User: A glutamine sits on a helix of my target, a bacterial nucleotide-binding universal stress protein of the UspA family. How does this nanobody meet the surface around it?

Target: MDPKILIPVDDSPTAQKTVQSVIEQRKRFPRKLTLLYVINQEQLAYRMIPDFQMDMVKDNARKAGRQLLERYGAQLQDVGFTCELIMETGEPRQVITRTANKQDFQLLVIGRHEGGGEIRDVIFGSVANHVLHNVRCPVLLF

Starting nanobody: QVQLQESGGGLVQPGGSLRLSCAASGTISSTAILGWYRQAPGKERELVASITSRGIANYAESVEGRFTISRDNVKNTLYLQMNSLKPEDTAMYYCRDIVGTSWGQGTQVTVSS

Co-folded model of the target and the binder:
Amino acid sequence: MDPKILIPVDDSPTAQKTVQSVIEQRKRFPRKLTLLYVINQEQLAYRMIPDFQMDMVKDNARKAGRQLLERYGAQLQDVGFTCELIMETGEPRQVITRTANKQDFQLLVIGRHEGGGEIRDVIFGSVANHVLHNVRCPVLLF
Amino acid sequence: QVQLQESGGGLVQPGGSLRLSCAASGTISSTAILGWYRQAPGKERELVASITSRGIANYAESVEGRFTISRDNVKNTLYLQMNSLKPEDTAMYYCRDIVGTSWGQGTQVTVSS
């Protein structure tokens, strides 16, 4: 009866630090983890791209997302985790929330935003704020 | 995209062994992570074993020590050796690239009680 753990990732320093924190705390986590990468549909929708180029752009986005998930998945497996890897297209906040709620995840792990030069330490980005209002399971913030 | 076909399932007594095979057509990415899943009646599909392109394998706790995943990159084939089978191992077994979104027909494993 291992708890289902969801870890959204992207190609950001925050995601790298989150995965590293999970690795450093690995004895406090169950062996099975689920990583989620969301292809942001807004970035695709705002470009004026011909249909034949749109297929190539979508394929490149899927390939990039697949490779990112495989990199994080391999890092976690190197230290003894078993990973499920999910790739979805959509609005990241909504996809994360739906995945956590509909698949009955018992913990959602997200990273906090570290402001570059800002003193006022805004801990939560827009994903964290949405998640805290809409996800039914506990949320662990690193 | 790679198509995967499962085979090797069957009926076996408790304590018995089976070897599942998963034949891949097409090119497998050099970074692909491949896995075996299972789905028992009335339960969610679960990942039971996975193996990285470098050969690092991981297992669900329920099968560790009894199941062995392996891959043959020359034959483009993924295997699951299942030993010391128990009635709770009864399920439809599927192989897949673990990032993938489609499922094959699977291969049924039934362990008589």

Reply: That glutamine is Q77, numbering each chain sequentially rather than by an antibody scheme. The nanobody's CDR2 surrounds it, CDR1 reaches the target's E70, and CDR3 lies against the target's R66, L69 and L85. All structures and binding outcomes here are computer predictions, not measurements. Each round mutates the template, the best nanobody so far.

User: What does I56P do in CDR2?

Reply: Predicted binding is sharply reduced. I56 only grazes the target's Q77 and D78, yet with proline no reliable complex is modelled. Proline restricts the backbone and lacks an amide hydrogen, so the loop's shape may be what suffers.

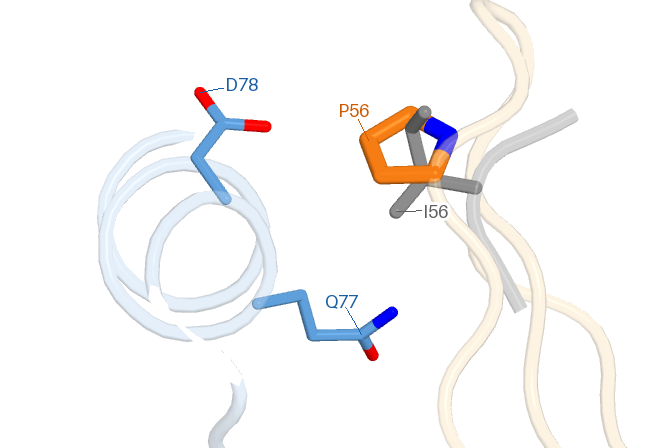
I56P beside target Q77 and D78, with the old side chain gray, the new one orange and target residues blue. Dashes in these pictures mark polar contacts in a single prediction; the text goes by what most predictions agree on, which may be fewer bonds.

User: What about S53G and I56N in CDR2, with V99L in CDR3?

Reply: Predicted binding is improved, and this becomes the template. N56 hydrogen-bonds to the target's D78 and, through its own backbone, to Q77. L99 keeps valine's contacts with target R66, L69 and L85 and also reaches I86. Position 53 makes no lasting contact either way. This round alone cannot divide the credit.

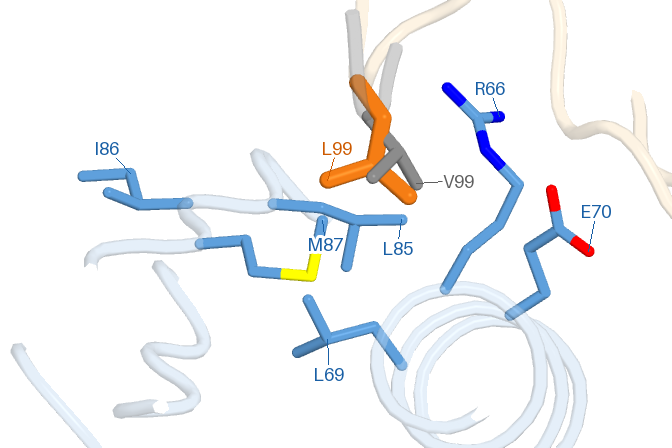
V99L with target R66, L69, E70 and L85 to M87.

User: Next, N58R in CDR2 with T101I in CDR3?

Reply: The pair is predicted to be severely damaging. N58 hydrogen-bonds to the target's Q77 and G80 backbone, while T101 has no persistent contact. The variant has no dependable docking, and either mutation, or their combination, could be responsible.

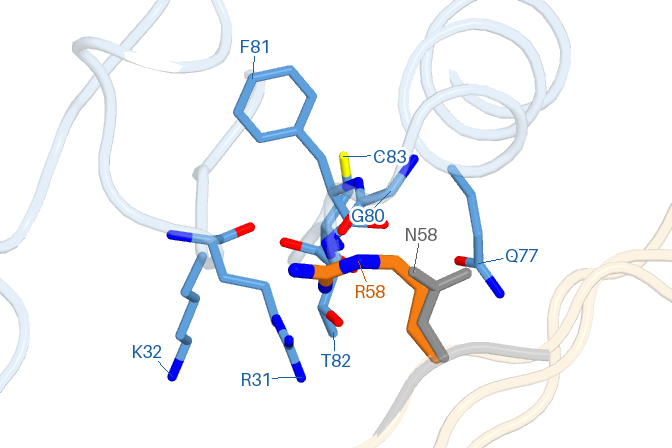
N58R laid onto the earlier design's pose, near target R31, Q77 and G80 to C83.

User: And N58A with L99V?

Reply: Predicted binding is greatly reduced, with no trustworthy pose. Alanine cannot make N58's side-chain hydrogen bonds, and valine has less reach than L99 toward the target's L69 and I86. Both ends of the interface may weaken together.

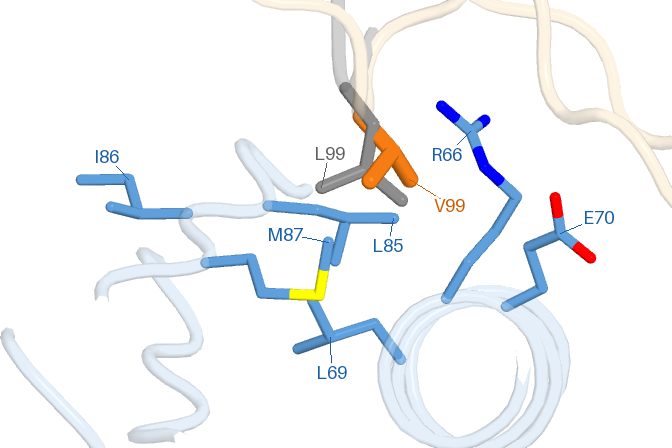
L99V with target R66, L69, E70 and L85 to M87.

User: How does D97Y fare in CDR3?

Reply: It is predicted to be highly damaging. D97 forms a salt bridge with the target's R66, and with tyrosine the complex is no longer confidently placed. The acid probably earns its place despite lying near the target's negative E70, though tyrosine's bulk could also matter.

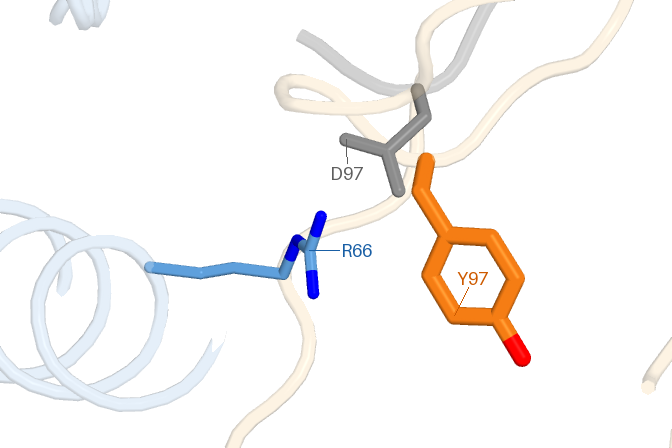
D97Y beside target R66.

User: What about L99V alone?

Reply: Predicted binding is reduced. V99 still touches the target's R66 and L85 but loses L69 and I86, suggesting that leucine's length helps cover this hydrophobic patch. The loss is milder than with N58A included, so that alanine probably does harm too.

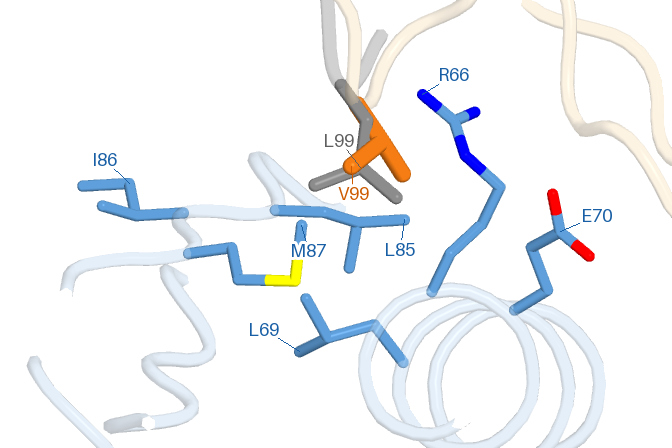
L99V with target R66, L69, E70 and L85 to M87.

User: And N56T together with L99V?

Reply: This combination is predicted to be damaging. T56 keeps the hydrogen bond to the target's D78 but loses the backbone bond to Q77. V99 picks up target M87 while again missing L69 and I86. Since L99V alone is unfavorable, threonine's share is unclear.

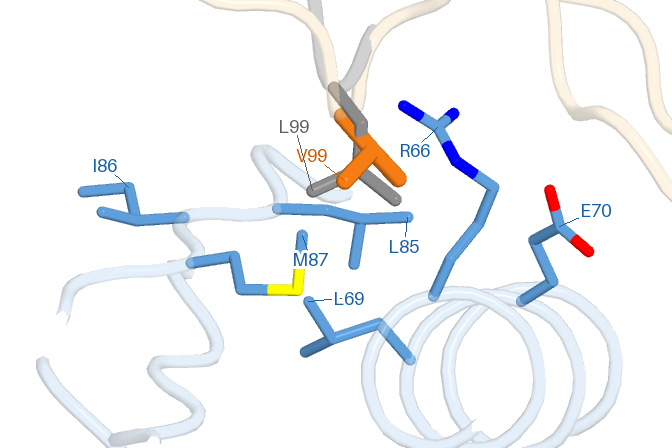
L99V with target R66, L69, E70 and L85 to M87.

User: What happens with I33L in CDR1, plus T52I and N56P in CDR2?

Reply: Predicted binding is steeply reduced, and no convincing complex emerges. In the template, I33 rests against the target's G73 and T52 against A74 and Q77, a close fit to the helix that reshaped side chains might disturb. But proline at 56 is damaging by itself in the starting design and could account for everything.

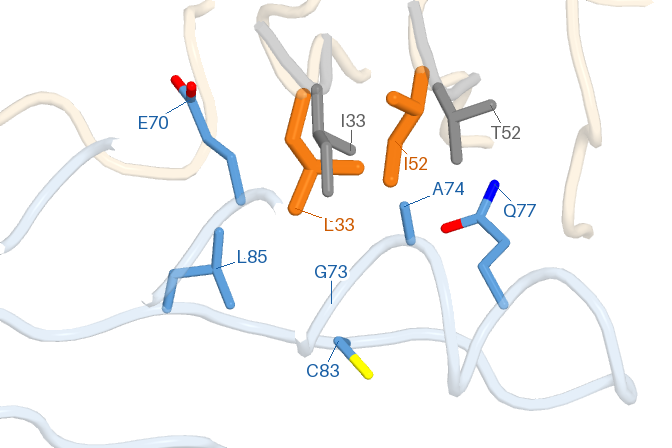
I33L and T52I laid onto the earlier design's pose, near target E70, G73, A74 and Q77.

User: How about S50R in CDR2?

Reply: The mutation is predicted to be very damaging. S50 hydrogen-bonds to the target's Q77 through both side chain and backbone, whereas the arginine variant finds no reliable pose. There is probably too little room here for so long a side chain.

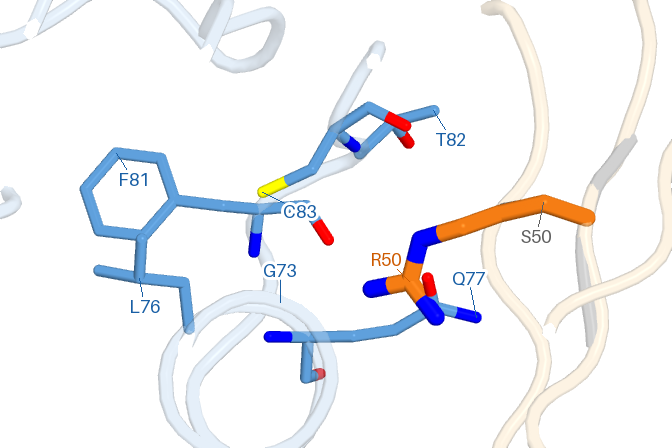
S50R laid onto the earlier design's pose, near target G73, L76, Q77 and F81 to C83.

User: And T52W with D97R and I98A?

Reply: Predicted binding is drastically reduced, leaving the docking uncertain. Tryptophan may crowd the target's A74 and Q77, where T52 fits. R97 would put a positive charge by target R66 in place of a salt bridge, and alanine shortens the side chain that meets target E84 and L85. These effects cannot be separated.

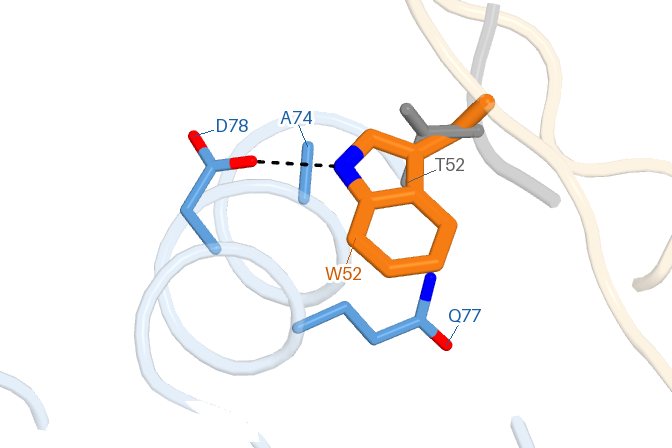
T52W with target A74, Q77 and D78.

User: What do A32P in CDR1 and Y59L in CDR2 do?

Reply: Together they are predicted to be strongly damaging, with no credible pose. A32 only brushes the target's E70, and Y59 bonds to target R31 through its backbone, which leucine could also do. The contacts don't explain this, though altered loop structure might.

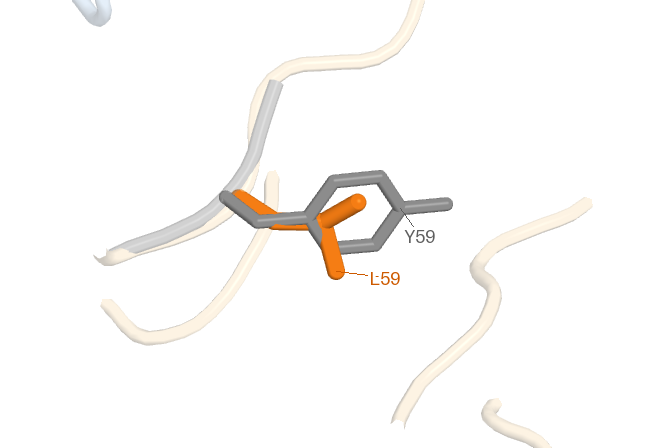
Y59L laid onto the earlier design's pose, with no target residue close enough to draw.

User: What about T31N in CDR1, with N58T and L99I?

Reply: Predicted binding is reduced. The nanobody's N31 loses threonine's hydrogen bond to target E70. T58 gives up bonds to target Q77 and G80 for one to T82, and I99 touches target E70 but drops L69 and I86. Framework E61 also comes near the target's like-charged D2. Any of these could contribute.

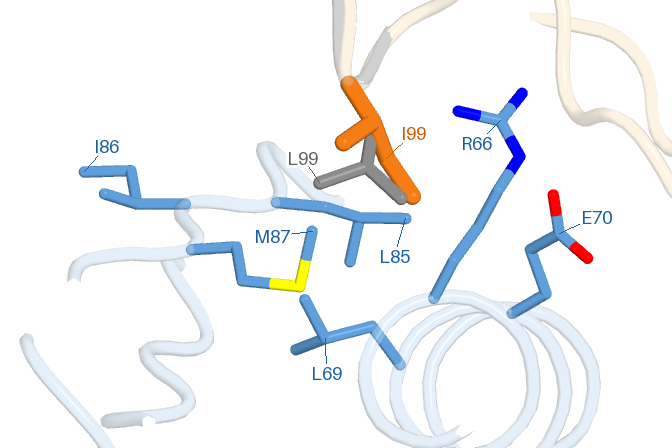
L99I with target R66, L69, E70 and L85 to M87.

User: And N56V with I98L?

Reply: The pair is predicted to be advantageous and is carried forward as the template. V56 loses asparagine's hydrogen bonds to the target's Q77 and D78, L98 keeps target L85 but not E84, and S50 loses its backbone bond to Q77. Meanwhile, the nanobody's N58 gains packing against target F81 and T82. A slightly different seating may outweigh the losses, but neither mutation can be credited alone.

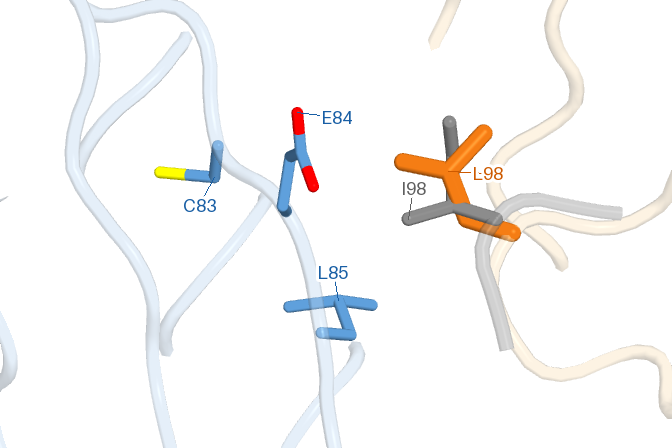
I98L with target C83, E84 and L85.

User: What does N58R do on this template?

Reply: Predicted binding is improved, making this the new template. N58 hydrogen-bonds to the target's Q77 and the backbones of G80 and F81. R58 instead bonds to the Q77 backbone and lies along Q77, G80, F81 and T82, while V56 settles against Q77. Arginine plausibly suits the exposed carbonyls at this helix end. Its earlier poor result may therefore reflect T101I or the different residues at 56 and 98.

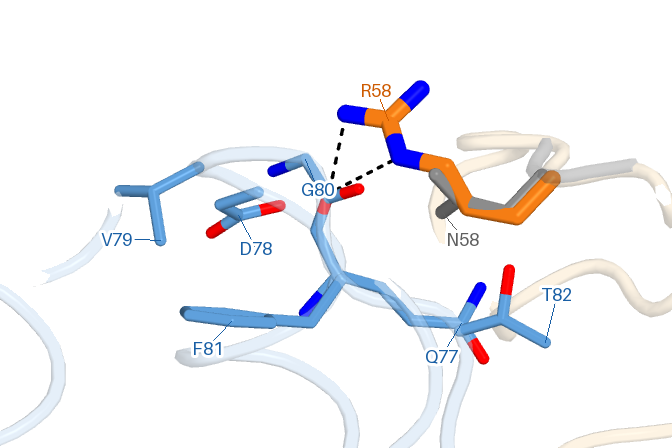
N58R with target Q77 through T82.

User: How about S50G and I51T in CDR2, with G100K in CDR3?

Reply: Predicted binding is heavily reduced, and no pose is dependable. Glycine removes the S50 hydroxyl that bonds to the target's Q77. I51 has no regular target contact but may support the loop, and lysine at 100 would bring positive charge near target R66, which G100 just skims. No single cause is isolated.

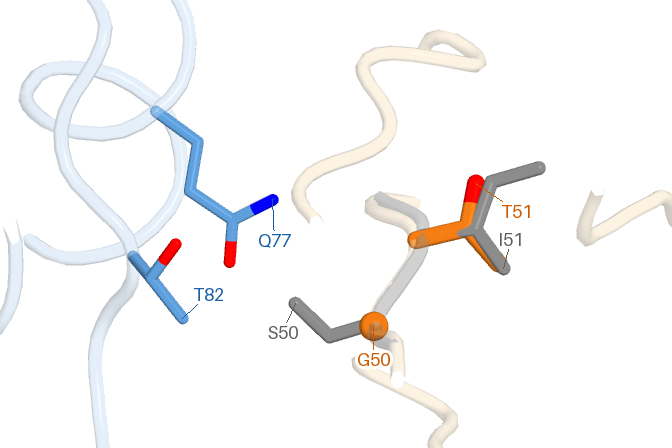
S50G and I51T laid onto the earlier design's pose, near target Q77 and T82.

User: Which design is best overall?

Reply: The template carrying S53G, I56V, N58R, I98L and V99L. Its predicted binding is greatly improved over the start, with a confidently modelled interface.

Best nanobody: QVQLQESGGGLVQPGGSLRLSCAASGTISSTAILGWYRQAPGKERELVASITGRGVARYAESVEGRFTISRDNVKNTLYLQMNSLKPEDTAMYYCRDLLGTSWGQGTQVTVSS

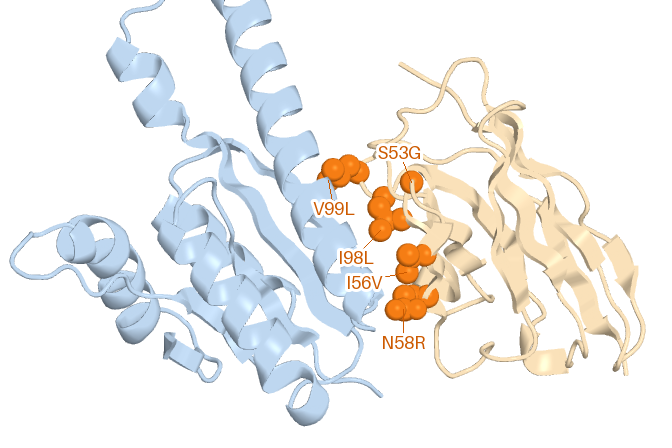
The final complex, with the target pale blue, the nanobody pale orange and side chains that differ from the start as orange spheres.

User: So what does this target want from a binder?

Reply: The predictions favor a close fit around the target's Q77: small, polar S50 for a hydrogen bond, compact T52 and V56 alongside, and, in this setting, R58 stretching over target G80 to T82. In CDR3, they favor an acid at 97 facing target R66, and leucine over valine at 99 against target L69 and L85, with hydrophobic L98 beside it.

The best model also keeps nanobody T31 bonded to target E70, I33 against target G73, and salt bridges from R54 to target D78 and E64 to target R31, though none is tested alone.

The predictions argue against proline at 56, arginine at 50 and tyrosine in place of D97. Alanine at 58 also looks unfavorable, while other mutations seen only in damaging combinations remain individually uncertain.